Substitutions at the interface of a nanobody with 7-carboxy-7-deazaguanine synthase

The starting design is a 114-residue nanobody modelled against a loop-rich surface of bacterial 7-carboxy-7-deazaguanine synthase. All structures and binding effects described here are computed rather than measured.

Target sequence: MDSILVETFHQAGFKVAIETNGTLKPPPNIDWICVSPKANTSLILNYGNELKLVFPQINSPPELFQNLDFQYFFIQPMSGKQLYNNTQLALDYCLKHPQWRISLQTHNILNIQ

Starting nanobody: QVQLVESGGGLVQVGGSLRLSCVVSGSVFRPLIMGWYRQAPGKRREMVADIIRSGSTDYAGSVKGRFTISRDNAKKTSYLQMNNVKPEDTGVYYCRLNGDGVYWGQGTQVTVSS

This is the structural model for those sequences.
């Protein structure tokens, strides 16, 4: 996504939201920035509107991210064979840590202000 | 409810300086990015400068070294110090806030005269 494309969407009356792993700097004038860090990657983009962390990850616990400049912090239970257990772990974590909210992979793509 | 009010615009001579201010009023959850954009007649609105809550900045190449953005988080205010202004800096300057959404000011005119 480049700045010309973002401007084109804005001129047509749209808002632009991105979801990124945070390894590259986005163009300016993005309306909503969601960062979903991946294991074993360095964050270049360490601020945004949302941080969404796949949970649990031994090497990427929520405590590593909780002091970064994000408006909202989400944990998303890891998919796969352990999804039920991971969902219970995520629920328990969020009950104990009110900064964090659970994300169940249904999010409002049209959450435009 | 949330309003951005720009001030400090006006007429300035080539090579001169001007300081723009933008005050955020109303309830907004922790402003994330404060910025300045500008639009000359017949042109697209373009980014001039951004500053995030921690103080890191980004500038358009055409203003780098001449303009400085800063912010006061306690006052929810951003500032654009415009030095060594050029005729191409003429335009309407808009304050932009990214917090729990994107908000724009109504704009303030800057006119650079020779």
């Amino acid at each position: 996504m480049d700045s010309i494309l973002v401007e084109t969407f804005h001129q047509a009356g749209f808002k632009v939201a991105i979801e990124t792993n945070g390894t590259l700097k986005p163009p300016p004038n993005i309306d909503w920035i969601c960062v979903s860090p991946k294991a074993n990657t360095s964050l270049i983009l360490n601020y945004g509107n949302e941080l969404k962390l796949v949970f649990p990850q031994i090497n990427s616990p929520p405590e590593l991210f909780q002091n970064l400049d994000f408006q909202y912090f989400f944990i998303q239970p890891m998919s796969g064979k352990q999804l039920y257990n991971n969902t219970q772990l995520a629920l328990d974590y969020c009950l104990k840590h009110p900064q964090w909210r659970i994300s169940l992979q249904t999010h409002n793509i049209l959450n435009i202000q | 409810q949330v309003q951005l009010v720009e001030s400090g615009g006006g007429l300035v001579q080539v090579g001169g300086s001007l300081r723009l201010s933008c005050v955020v009023s109303g309830s907004v959850f922790r402003p994330l990015i404060m910025g300045w954009y500008r639009q000359a007649p017949g042109k697209r609105r373009e980014m001039v400068a951004d500053i995030i809550r921690s103080g890191s900045t980004d500038y358009a190449g055409s203003v780098k070294g001449r303009f400085t953005i800063s912010r006061d988080n306690a006052k929810k205010t951003s500032y654009l110090q415009m030095n060594n202004v050029k005729p191409e800096d003429t335009g309407v300057y808009y304050c932009r806030l990214n917090g729990d959404g994107v908000y724009w000011g109504q704009g303030t005119q800057v006119t650079v005269s020779s």

Residues are numbered sequentially along each chain, not by an antibody scheme. The nanobody's CDR1 lies against target residues 47 to 49, Asp69, Gln71 and Tyr72, while CDR2 reaches target Lys25, Tyr47 and Asp69. CDR3 hydrogen-bonds to the target loop from Asn29 to Asp31, and to Asn49 and Gln71. Framework residues Tyr37 and Met47 cover target Asn29 and Pro28. Each candidate is built on, and compared with, the best design so far, called the parent sequence.

The first candidate combines I33S and V102N. Binder Ile33 rests on target Tyr47, and Val102 on target Asp31. The pair pushes predicted binding downward. Asn102 hydrogen-bonds to target Asp31 and the Asn29 backbone, but Ser33 has no lasting partner and binder Arg96 loses contacts. The new polar bonds apparently do not repay these losses.

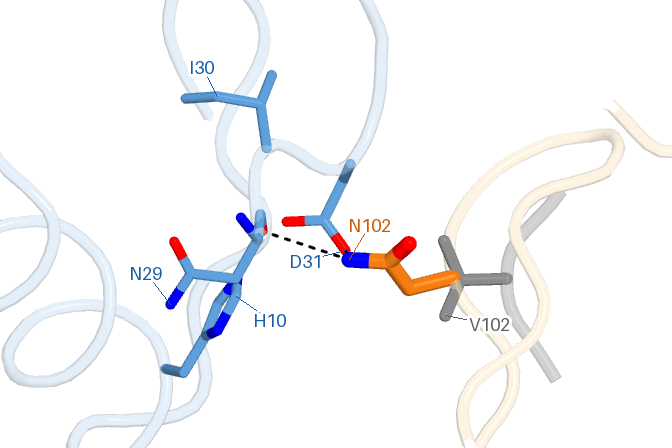
V102N is shown with the old side chain gray, the new one orange, and target His10, Asn29, Ile30 and Asp31 blue. Throughout, dashed lines are the polar contacts of just the one model drawn; the text follows the consensus of the predictions, so the two can differ.

F29Y and I33T alter CDR1, where Phe29 lies against target Gln71 and Tyr72, and Ile33 against target Tyr47. Bearing these substitutions, the binder is predicted to bind far less strongly. Both add a hydroxyl to a nonpolar side chain, but no reliable pose emerges, so contacts cannot explain the decline.

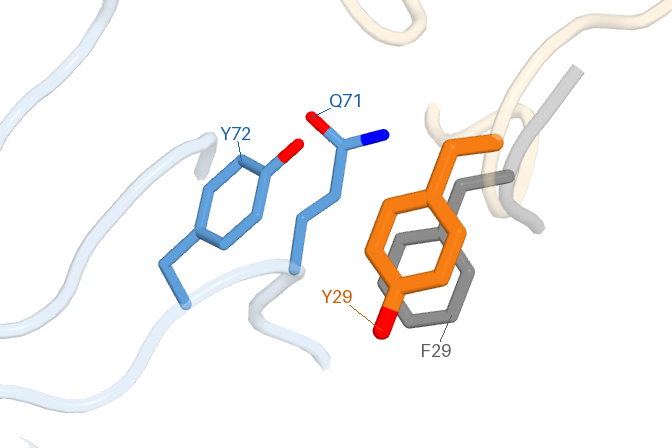
F29Y is shown beside target Gln71 and Tyr72.

F29P removes the same phenyl ring, and N98L replaces an asparagine that hydrogen-bonds to target Asn49 and the backbone of Ile30 and Asp31. When binding is computed, this candidate binds about as strongly as the parent sequence, which is retained. Pro29 only grazes target Gln71, while Leu98 lies against target Asp31 and Ile33. New nonpolar packing may offset the lost interactions.

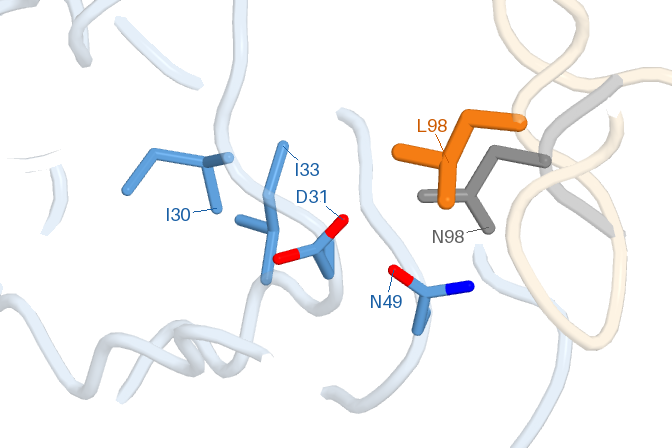
N98L is shown with target Ile30, Asp31, Ile33 and Asn49.

G99I and G101H add side chains to CDR3. The Gly99 backbone hydrogen-bonds to target Asn49 and Gln71, and Gly101 brushes target Trp32. In silico, affinity declines sharply. The binder cannot be placed with confidence; one possibility is that this stretch lacks room for so much added bulk.

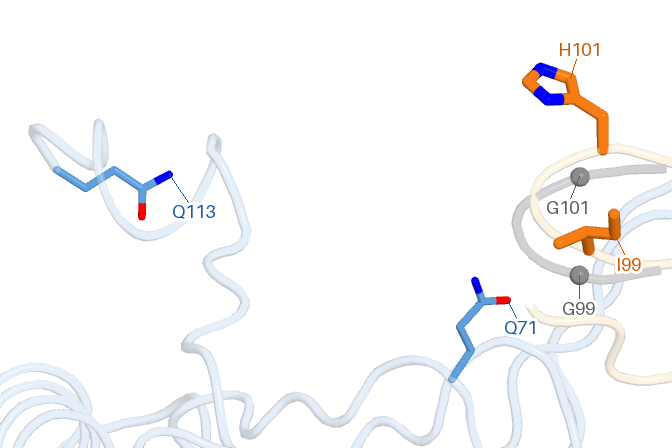
G99I and G101H are shown with target Gln71 and Gln113.

R96L and N98Q change two polar CDR3 residues. Arg96 hydrogen-bonds to target Asn29 and the Ile30 backbone, and Asn98 links the target's Ile30 and Asp31 backbone to its Asn49. Given these substitutions, the candidate is expected to surpass the parent sequence in binding, and both are carried forward. Leu96 settles on target Pro28 and Asn29, while Gln98 keeps the asparagine's hydrogen bonds. Binder Ile33 and Tyr37 also close onto target Pro28, and Tyr37 gains a hydrogen bond to target Ser3. A nonpolar cluster around the proline ring, with the neighbouring polar bonds intact, plausibly explains the gain, though neither substitution can be credited alone.

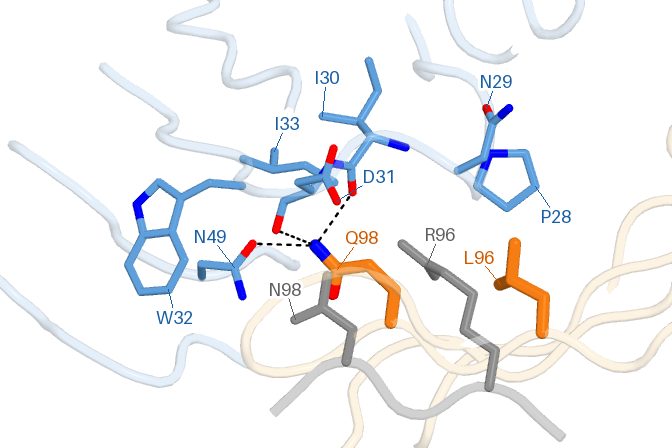
R96L and N98Q are shown with target residues Pro28 to Ile33 and Asn49.

Q98R and G99Q replace the newly installed glutamine, bonded to target Ile30, Asp31 and Asn49, and the glycine bonded to target Asn49 and Gln71. Once they are made, the modelled interaction is severely undermined. No dependable complex is available to show why, although two long side chains could crowd this closely bonded segment.

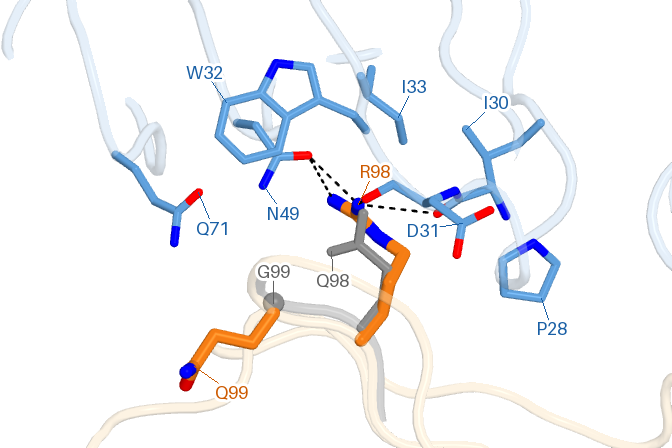
Q98R and G99Q are shown with target residues Pro28 to Ile33, Asn49 and Gln71.

D50N and L96Y affect two residues touching target Pro28. Asp50 also forms a salt bridge with target Lys25, and Leu96 touches target Asn29. Together they push predicted binding downward. Asn50 scarcely reaches the proline, Tyr96 keeps that contact alone, and binder Asp58 loses its own bridge to target Lys25. Removing the charge probably loosens this patch, and the larger ring may add to the disturbance.

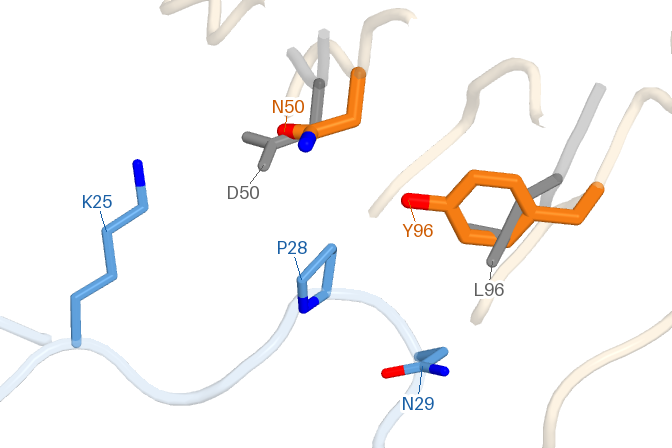
D50N and L96Y are shown with target Lys25, Pro28 and Asn29.

G101Y and V102H introduce adjacent aromatic residues. Gly101 shares a backbone hydrogen bond with target Asp31, and Val102 sits against target Asn29 and Asp31. Bearing both, the binder is expected to bind much less strongly. Its position is too uncertain to assign contacts, so crowding against the target loop remains a conjecture.

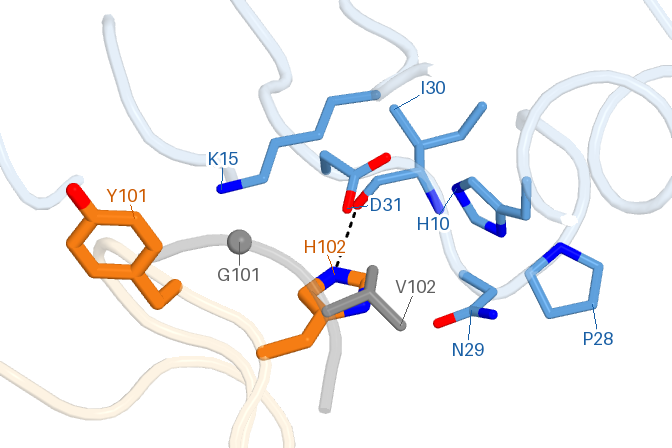
G101Y and V102H are shown with target His10, Lys15 and residues Pro28 to Asp31.

Q98N shortens the amide bonded to target Ile30, Asp31 and Asn49, and G99A adds a methyl group where the backbone meets target Asn49 and Gln71. Assessed computationally, the candidate binds less strongly than the parent sequence. Ala99 preserves the backbone bonds, but Asn98 now bonds only to the backbone of target Pro28 and Ile30, and binder Gly101 releases target Asp31. In this setting, glutamine seems better able to span the gap to target Asn49.

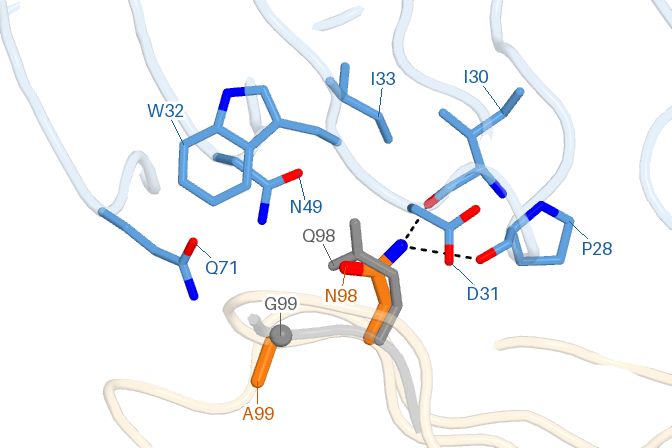
Q98N and G99A are shown with target residues Pro28 to Ile33, Asn49 and Gln71.

F29L and L32T return to CDR1, where Phe29 contacts target Gln71 and Tyr72, and Leu32 contacts target Gly48, Asn49 and Gln71. In silico, affinity is roughly on par with that of the parent sequence, which stays in place. Leu29 skims target Tyr72, Thr32 moves onto target Tyr47, and binder Arg30 gains packing against target Gln71. The loop appears to exchange contacts at little net cost.

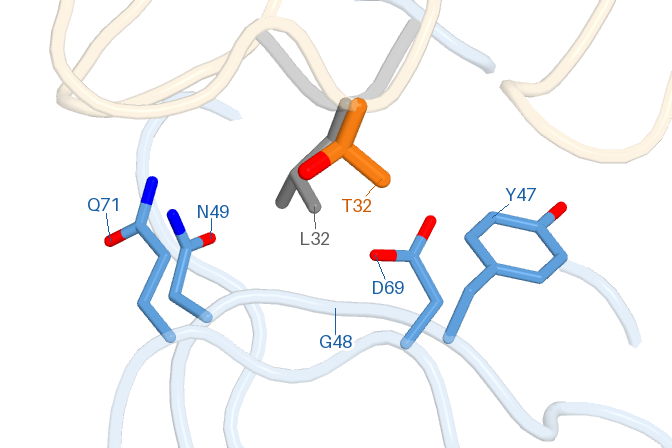
L32T is shown with target Tyr47, Gly48, Asn49, Asp69 and Gln71.

R30F is paired with V102E. Arg30 forms a salt bridge with target Asp69 and hydrogen bonds with target Phe70 and Gln71, while Val102 touches target Asn29 and Asp31. Given this pair, binding is expected to fall far short of the parent sequence's. Phe30 leans on target Phe70 and Gln71 without the bridge. Glu102 hydrogen-bonds to target His10 but brings its negative charge close to target Asp31. Lost attraction and new repulsion probably both contribute.

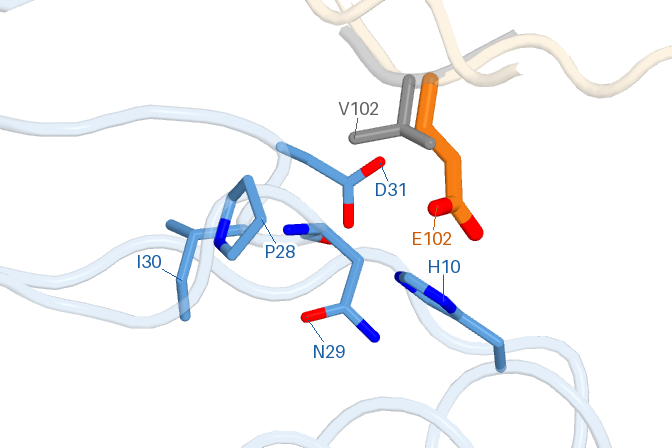
V102E is shown with target His10 and residues Pro28 to Asp31.

I52T shrinks a residue resting on target Tyr47, and L96R restores arginine where leucine covers target Pro28 and Asn29. Once both are made, the predicted interaction weakens. Thr52 still touches the tyrosine and Arg96 recovers its original hydrogen bonds, but binder Ile33 and Tyr37 withdraw from target Pro28. This supports the value of the cluster around the proline, although I52T may share the cost.

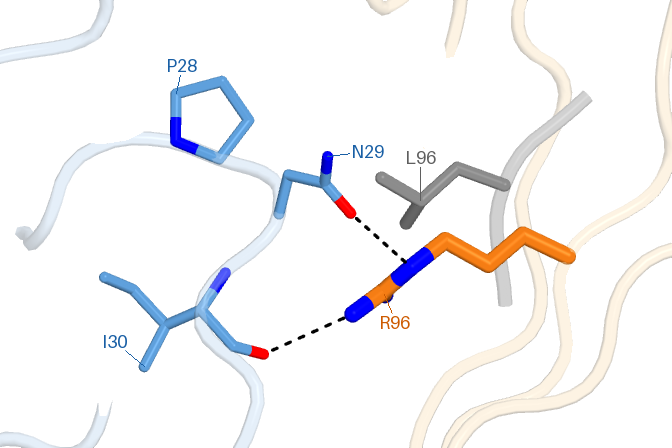
L96R is shown with target Pro28, Asn29 and Ile30.

L32Q and G101Y replace the leucine lying on target Gly48, Asn49 and Gln71 and the glycine bonded to target Asp31. Their net effect is to lower predicted binding. Gln32 contacts target Tyr47 and hydrogen-bonds to target Asp69, and Tyr101 reaches target Lys15. However, binder Phe29 and Arg30 lose their backbone bonds to target Gln71, suggesting that the new contacts draw CDR1 out of position.

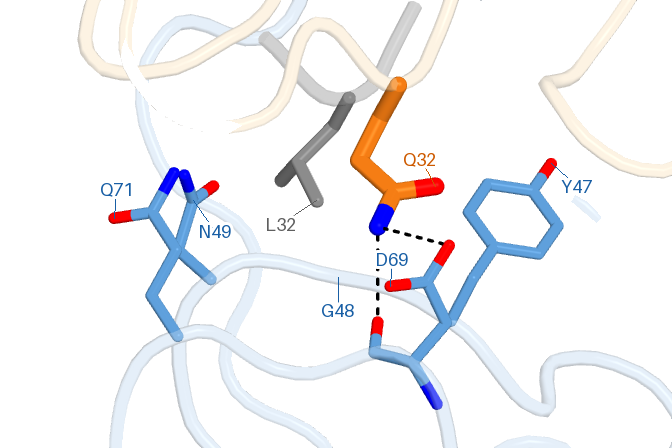
L32Q is shown with target Tyr47, Gly48, Asn49, Asp69 and Gln71.

L32H changes the same leucine, while D50V removes an acid paired with target Lys25. With these substitutions, the binder is modelled as binding less strongly. His32 hydrogen-bonds to target Asp69 and the Gly48 backbone, yet the CDR1 backbone again releases target Gln71. Val50 touches target Pro28 but cannot form a salt bridge. Either loss could account for the decline.

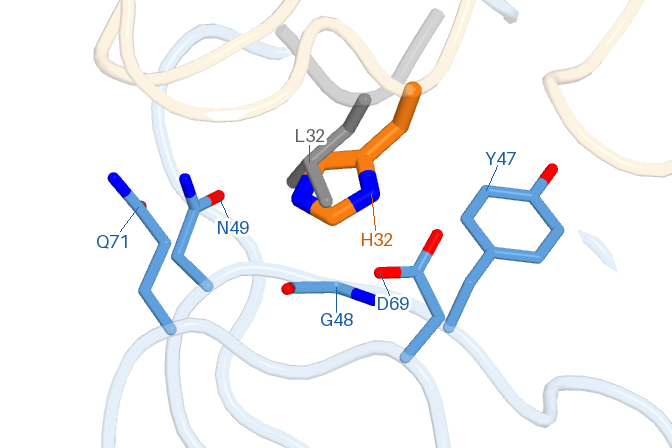
L32H is shown with target Tyr47, Gly48, Asn49, Asp69 and Gln71.

I33M and V102A replace two branched side chains, Ile33 on target Pro28 and Tyr47, and Val102 on target Asn29 and Asp31. When binding is computed, the candidate is far weaker than the parent sequence. Met33 keeps both partners, and Ala102 touches target Asn29 and bonds through its backbone to target Asp31. Binder Tyr37 loses its hold on target Ser3 and Asn29, which may matter, but the contacts do not fully explain so large a drop.

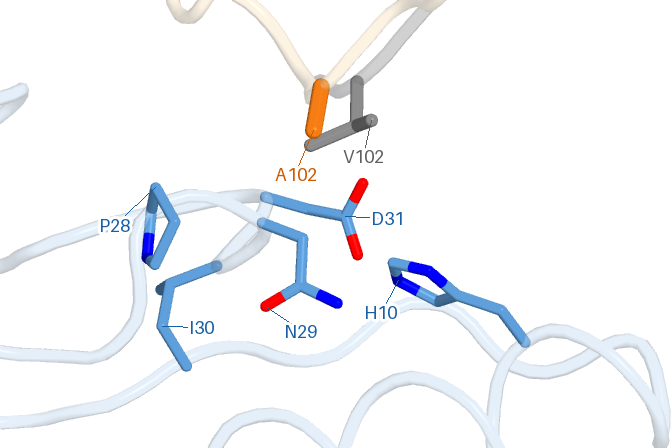
V102A is shown with target His10 and residues Pro28 to Asp31.

R53N is combined with G99A. Arg53 forms a salt bridge with target Asp69, and the Gly99 backbone bonds to target Asn49 and Gln71. In silico, affinity improves, and this candidate becomes the parent sequence. Asn53 hydrogen-bonds to target Asp69, Ala99 keeps the backbone bonds, and binder Arg30 gains packing on target Gln71, although Gly101 loses its bond to target Asp31. A compact neutral donor may suffice because Arg30 already pairs with target Asp69, and alanine may stiffen CDR3. The two effects are not separated, but the result points to Q98N as the likelier liability in the earlier G99A candidate.

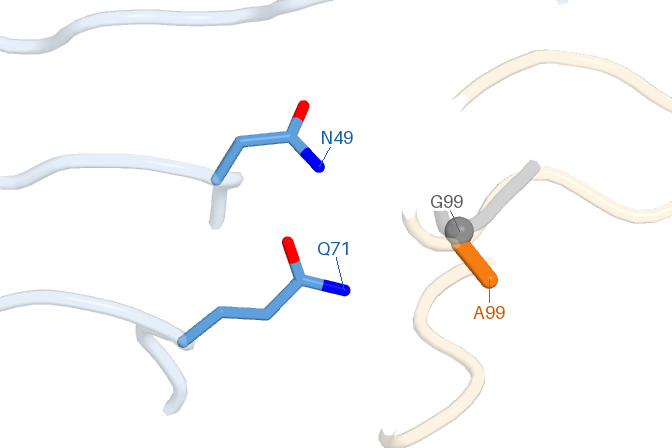
G99A is shown with target Asn49 and Gln71.

R30W and I52Q replace the arginine engaging target Asp69, Phe70 and Gln71 and the isoleucine on target Tyr47. Given these changes, the candidate is expected to bind far more weakly than the parent sequence. Trp30 reaches the same residues and Gln52 still meets the tyrosine, but a hydrogen bond replaces the salt bridge, and binder Phe29 loses its backbone bond to target Gln71. As with R30F, the missing positive charge is a plausible cause, though not an isolated one.

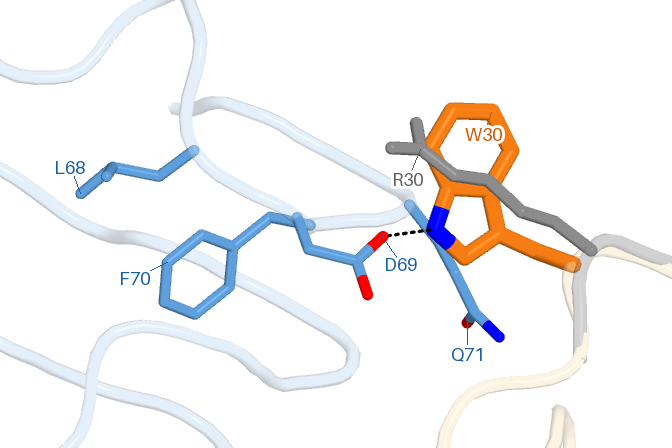
R30W is shown with target Leu68, Asp69, Phe70 and Gln71.

The best design overall carries R53N, R96L, N98Q and G99A. Its interface is modelled with confidence, and its predicted binding is far better than that of the starting design.

Final nanobody: QVQLVESGGGLVQVGGSLRLSCVVSGSVFRPLIMGWYRQAPGKRREMVADIINSGSTDYAGSVKGRFTISRDNAKKTSYLQMNNVKPEDTGVYYCLLQADGVYWGQGTQVTVSS

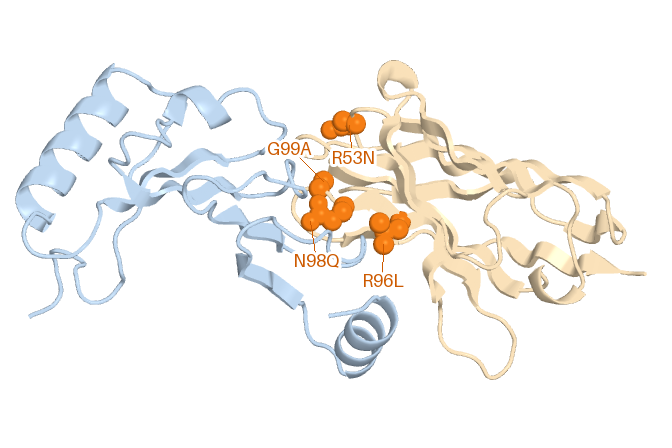
The whole final complex is shown with the target pale blue, the binder pale orange, and the side chains that differ from the start as orange spheres.

For this target, the predictions favor nonpolar packing around its Pro28, supplied by binder Ile33, Tyr37, Met47 and Leu96, with Ile33 and Ile52 covering target Tyr47. Complementary charges flank this patch: binder Asp50 and Asp58 face target Lys25, and Arg30 faces target Asp69, assisted by a neutral amide at position 53. In CDR3 they favor glutamine at 98 to link the target backbone with its Asn49, a small residue at 99, glycine at 101 and valine at 102. Backbone bonds from CDR1 to target Gln71 appear worth preserving, whereas the binder's Phe29 ring seems more replaceable.

Because the substitutions come in pairs, these preferences are inferences. The predictions argue against bulky side chains at binder positions 99 and 101, an aromatic residue in place of Arg30, loss of the acid at 50, a negative charge beside target Asp31, and new polar contacts at 32 that come at the expense of the CDR1 backbone bonds.